Side-chain recognition between a minibinder and a phospholipid-binding protein

The starting design is a helical minibinder of 65 residues, set against a phospholipid-binding protein from Mycoplasmopsis meleagridis, or possibly one domain of it.

Target sequence: MKITNYDYEITSNCFYEENSHTFLKNSAINTKGERFISFDLKWTKIKDAKSYALVLIDYEASRVIGQAFVHWIVANIKQNYLELGANINNKNIIQGLNSTVEGASDNRKGTIIECVPGGFKNNADKAADFFPPMPPDDRHLYTVKIYALDIEKINLENGYHLSELYEEMHNHIITEFETHFWFNPEGDK

Starting design: MSQSLPAAVVEFINIFLTADTDEARRELRAVYEDFMADPEASDEDRRKLAHFYRQHEDLLADRSQ

Modelled complex:
Amino acid sequence: MKITNYDYEITSNCFYEENSHTFLKNSAINTKGERFISFDLKWTKIKDAKSYALVLIDYEASRVIGQAFVHWIVANIKQNYLELGANINNKNIIQGLNSTVEGASDNRKGTIIECVPGGFKNNADKAADFFPPMPPDDRHLYTVKIYALDIEKINLENGYHLSELYEEMHNHIITEFETHFWFNPEGDK
Amino acid sequence: MSQSLPAAVVEFINIFLTADTDEARRELRAVYEDFMADPEASDEDRRKLAHFYRQHEDLLADRSQ
């Protein structure tokens, strides 16, 4: 068996442990005005990292809507952390389009948006933001990915696609690591 | 009108994200009531949507504060 490197951690004050599983507190789901408040995250500081990027994704959404759901895309993180409410208050980061954004142009037939009745309808301004865990069927296991980068700044504007972030990160990733957490919609914490 | 839990969920999220608070309350209730009245809906799906509806009502109450 290959020994995994346990020196890399991703933690939050909004996480709790139950039966050797990490969960996000249900009390972490809240709003300020019409926006959701992102929970805090902290991770291992990587030597020589000039910036970080973060992706929060739900792969289990595929059994609900037929595809993975991207909850948050963040770049230009200068520190090895994001504060509570960073999606609203952090002026240094740039945020990509989460999966609530209204789907492709008229010329993109056969996308998952066409296959799900109604499709998501959020506008790009609001979708360049954090969308919290909201699994409707059962608890889901969420993935947080951190990319440590050797460049100081990703040259994109808010509302970029995840693919554009990966294009900009190409050949600039020092290391990447991830963690997982459960969110139980019927949790009591 | 949604007949499936996934479709109702997407509609809830769209309403919450695109309507103001008062309109969202009315529209979420309408979607919820239509789903609950559908004889084809399973008891398990009704329970799940009921929980989802309560969560959104709580978030809307916080949003109006």

Helices 1 and 3 of the binder lie across a surface made mostly of loops. On helix 1, V9, V10, I13, F16 and L17 cover a largely nonpolar patch that includes target F36, F120, F131 and P136, while N14 hydrogen-bonds to the target backbone. On helix 3, R47 forms a salt bridge with target E186, K48 and H51 bond to the target backbone, and F52 and H56 rest against target M134. All structures and changes in binding described here are computational predictions, unconfirmed by measurement. Each step modifies the parent sequence, meaning the best design so far.

1. N14H/K48Q replaces two hydrogen-bonding residues: N14 bonds to the backbone of target G119 and K121, and K48 to that of target D137. The pair is predicted to make binding much weaker. No reliable bound arrangement emerges. A histidine ring may be unable to reproduce the bonds of the compact amide, although either substitution could be responsible.

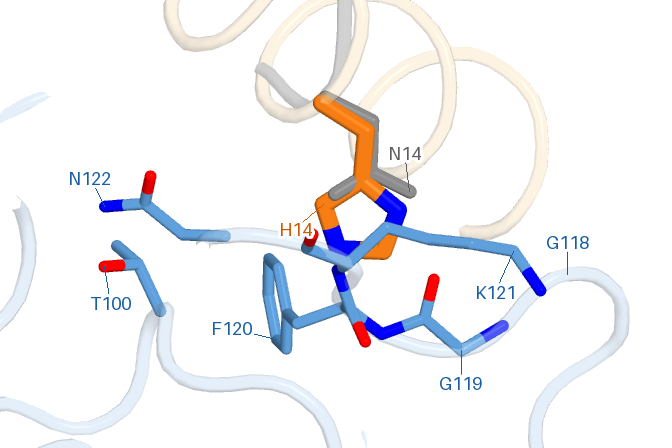
N14H overlaid on the parent's pose near target G119, F120 and K121, with the old side chain gray, the new one orange and target residues blue. These views use one predicted model apiece and draw its polar contacts as dashes; the discussion ignores those that don't recur across predictions.

2. L59Y alters a helix 3 leucine that lies against target N30 and F36. In the model, this substitution strongly disfavors binding, and the binder cannot be placed with confidence. The site probably suits a modest aliphatic group better than a large ring with a polar tip.

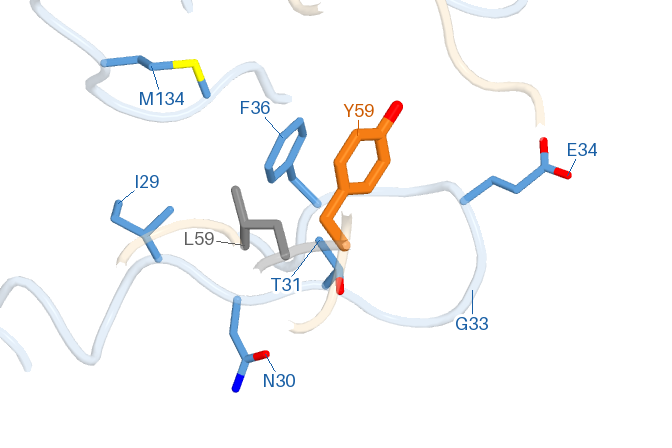
L59Y beside target N30, F36 and M134.

3. P6Q/R63Y changes residues near both ends of the binder, where P6 touches target V64 and R63 touches target G33 and E34. Together they give a predicted affinity that is compromised. Q6 meets target P136 instead, and Y63 finds no lasting partner, so the loss of peripheral packing may account for the decline.

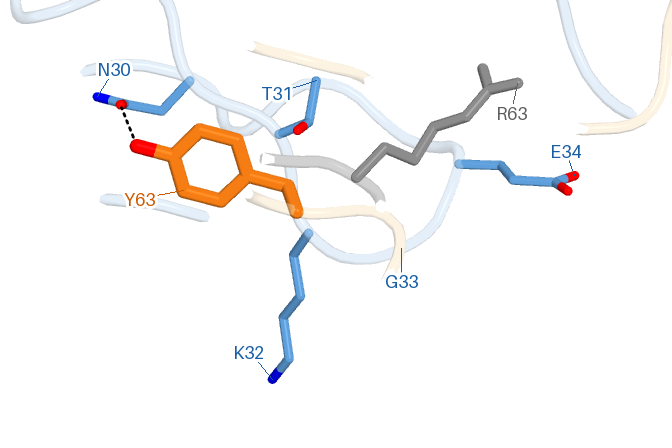
R63Y near target K32, G33 and E34.

4. L17S/K48D/F52Y involves both contact helices. L17 nestles against target T100, N122 and F131, K48 bonds to the backbone of target D137, and F52 covers target M134. The computed association is heavily disfavored relative to the parent sequence, with no credible complex. Serine gives up nonpolar surface and aspartate brings a negative charge toward an acidic loop, but their costs cannot be separated from that of F52Y.

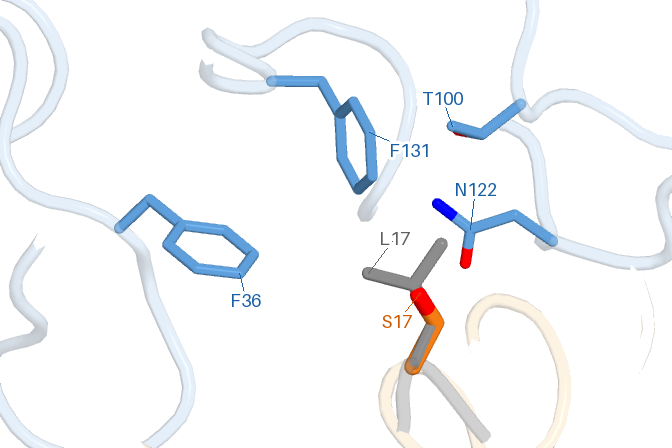
L17S overlaid on the parent's pose near target T100, N122 and F131.

5. F16Y/H51Y/D62N acts on F16, which lies against target F36; H51, which bonds to the backbone of target P185 and touches E186; and D62, which grazes target T31. The set is predicted to make binding stronger and is carried forward. Y16 keeps its ring contact and adds a hydrogen bond to the backbone of target E34. Y51 preserves the histidine's contacts, N62 stays marginal, and binder H56 leaves target M134. The added bond is a plausible, though not isolated, source of the gain.

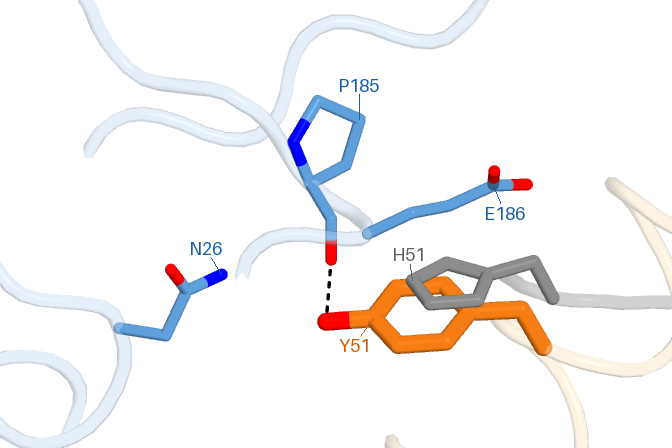
H51Y with target N26, P185 and E186.

6. I13T/T18P/R63E replaces I13, seated among target F120, F131 and M134, along with T18 and R63, which touch target K121 and E34 respectively. The combination is expected to disfavor binding severely, and it yields no dependable pose. Threonine may leave the hydrophobic patch poorly covered, proline may distort helix 1, and glutamate may repel target E34.

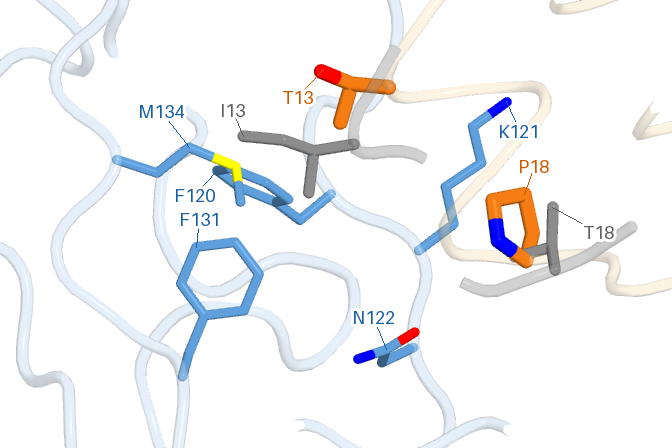
I13T and T18P near target F120, K121, F131 and M134.

7. L17I/K48E changes the leucine against target T100 and N122 and the lysine bonded to the backbone of target D137. Introduced into the binder, the pair gives a modelled affinity that is badly compromised. The binder's placement becomes uncertain. As in step 4, an acid at position 48 could be repelled by target D137 and D138, but again position 17 changes too, and a β-branched residue may fit poorly there.

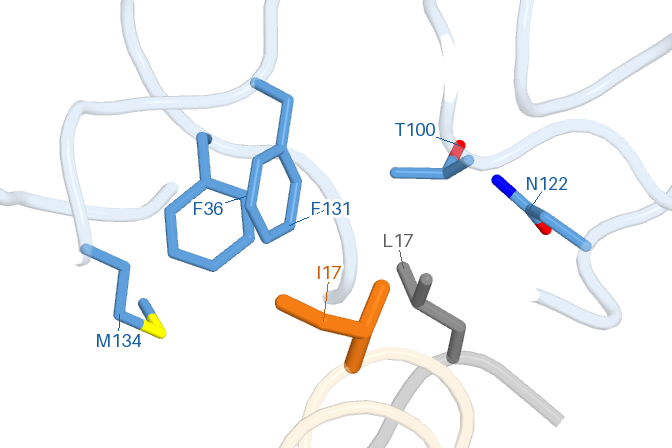
L17I overlaid on the parent's pose beside target T100, N122 and F131.

8. Y16P/L59I alters two residues that lean on target F36, with Y16 also bonding to the backbone of target E34. For this variant, predicted association is strongly disfavored relative to the parent sequence, and no trustworthy complex results. Proline removes the ring and its hydroxyl and probably disturbs the helix; the isoleucine's share is unknown.

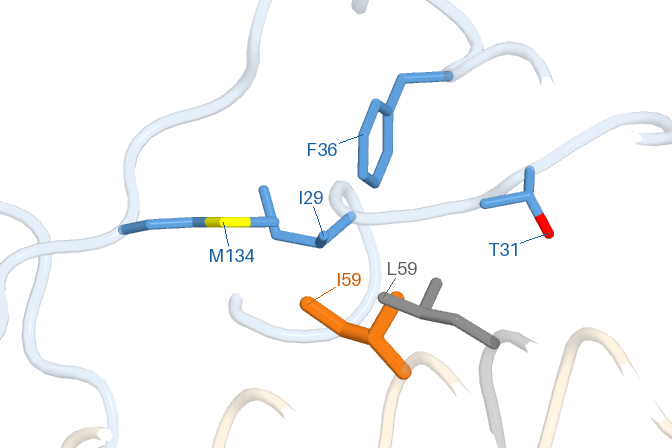
L59I among target I29, T31, F36 and M134.

9. Y16M/Q55E/N62Y exchanges the same tyrosine and two marginal residues: Q55 brushes target I29 and M134, and N62 brushes target N30 and T31. The substitutions make computed binding far weaker. Without a well-defined pose, losing the ring and hydrogen bond at position 16 is only one candidate cause, alongside the new charge at 55 and added bulk at 62.

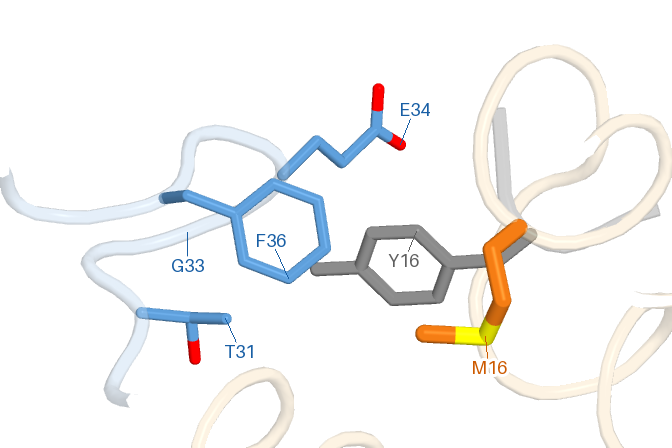
Y16M near target E34 and F36.

10. Y16F/E44K removes the hydroxyl that bonds to target E34 and reverses the charge of binder E44, which has no stable partner on the target. The pair is predicted to disfavor binding. F16 still meets target F36 but lacks the hydrogen bond, K44 remains unengaged, and several contacts shift elsewhere. Read with step 5, this suggests that the hydroxyl is useful, though a longer-range charge effect remains possible.

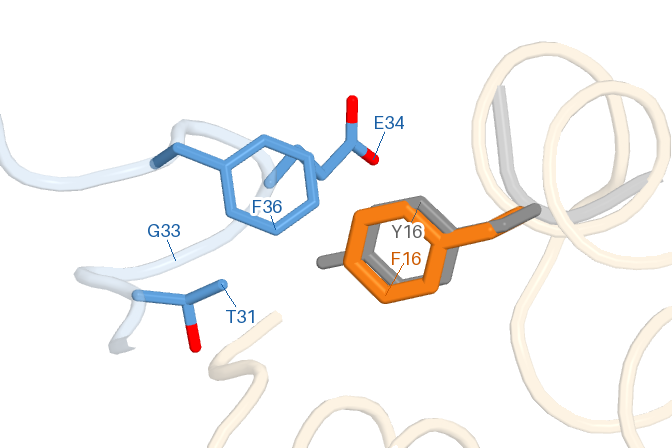
Y16F beside target G33, E34 and F36.

11. F52A cuts back a ring that contacts target M134, P136 and P185. It gives a predicted affinity that is improved, and it joins the parent sequence. A52 makes no persistent contact, and binder Y51 loses its bond to target P185. However, binder V10 now reaches target V116, and binder K48 forms a salt bridge with target D138. Removing bulk may let both helices settle more favorably.

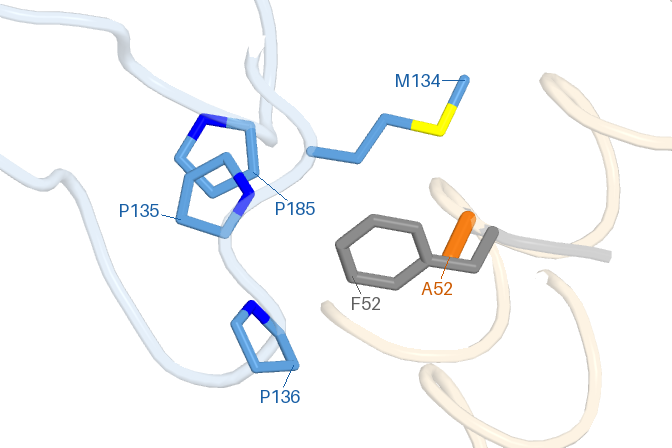
F52A facing target M134, P135, P136 and P185.

12. P6I/A52F/Q55M replaces P6, now against target P136, the unengaged A52, and Q55, which skims target I29. The modelled association is disfavored relative to the parent sequence. I6 reaches target V64 and I112, F52 covers target M134 to P136, and M55 meets target M134. Yet the binder loses the Y16 hydrogen bond and the K48 salt bridge. Step 11 makes the restored ring a likely contributor, with extra packing apparently coming at the expense of polar contacts.

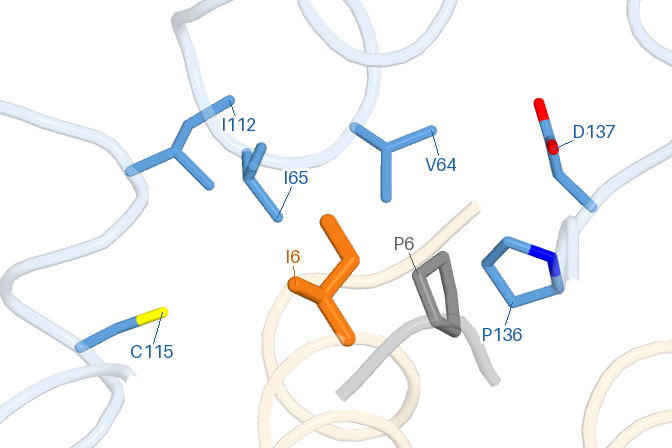
P6I near target V64, I112 and P136.

13. M36Q changes a residue on binder helix 2 that has no sustained contact with the target. It leaves predicted binding essentially no different and is not retained. The glutamine is equally uninvolved, as expected of a position away from the interface.

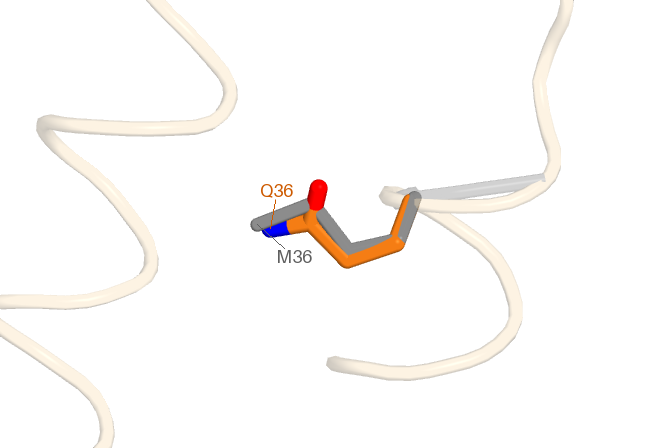
M36Q on the binder, with no target residue close enough to be drawn.

14. A7Y/Y51I/N62M replaces Y51, which rests on target P185 and E186 and now bonds to the backbone of target G187. Binder A7 and N62 only graze target C115 and T31 respectively. In the prediction, the set greatly disfavors binding. The binder shifts, and its K48 loses the salt bridge. I51 retains packing but has no side-chain hydrogen-bonding group, Y7 finds no stable contact, and M62 stays peripheral. Either the lost tyrosine at 51 or the bulk at 7 could drive the shift.

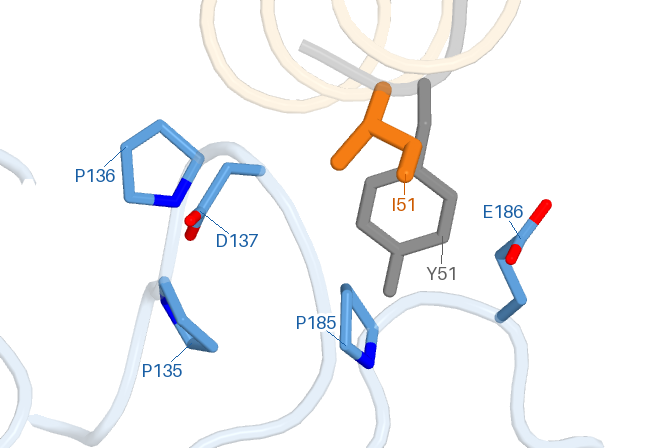
Y51I near target P185 and E186, with the parent overlaid on the variant's pose.

15. V10I/Q55M enlarges the valine against target V116 and F120 and replaces the glutamine that skims target I29. The pair is predicted to make binding stronger and is kept. I10 holds both earlier contacts and adds target P136, while M55 lies against target M134, although binder Y51 loses touch with target P185. Fuller nonpolar coverage probably explains the gain, but neither substitution is tested alone.

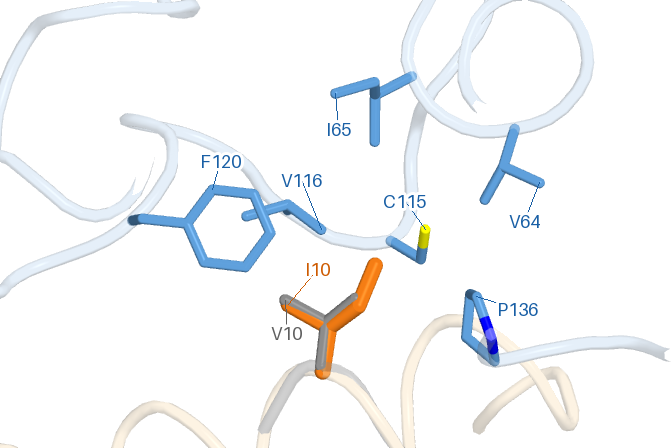
V10I among target V116, F120 and P136.

The best design carries V10I/F16Y/H51Y/F52A/Q55M/D62N and is predicted to bind far better than the starting design.

Final design: MSQSLPAAVIEFINIYLTADTDEARRELRAVYEDFMADPEASDEDRRKLAYAYRMHEDLLANRSQ

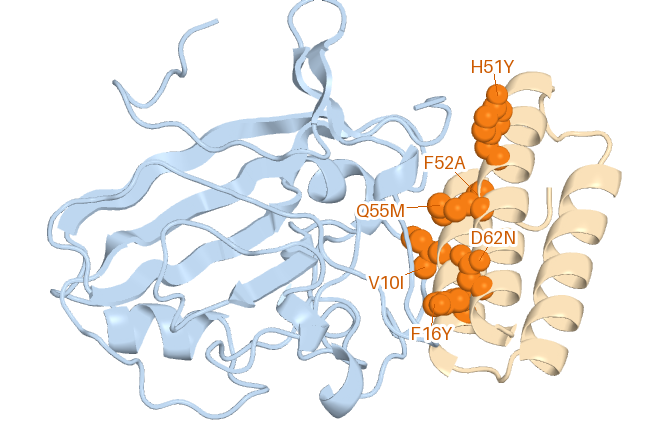
The final complex, with the target pale blue, the binder pale orange and side chains that differ from the start as orange spheres.

For this target, the predictions favor a nonpolar face on binder helix 1, with isoleucines at 10 and 13 over the patch around target F120 and leucine at 17 against target T100 and N122. Hydrogen bonds to the target backbone accompany this packing: asparagine at 14 bonds to target K121, and tyrosine at 16 bonds to target E34 while covering F36.

On helix 3, they favor basic residues at 47 and 48, opposite target E186, D137 and D138, although position 47 is never varied. The preferred design also has tyrosine at 51 and methionine at 55. The clearest preferences, each resting on a single substitution, are for alanine over phenylalanine at 52 and leucine over tyrosine at 59, so large rings are best avoided at both. Less certainly, because the substitutions come in groups, the predictions argue against acids at 48, small polar residues at 13 or 17, proline at 16 or 18, and replacement of N14, Y16 or Y51.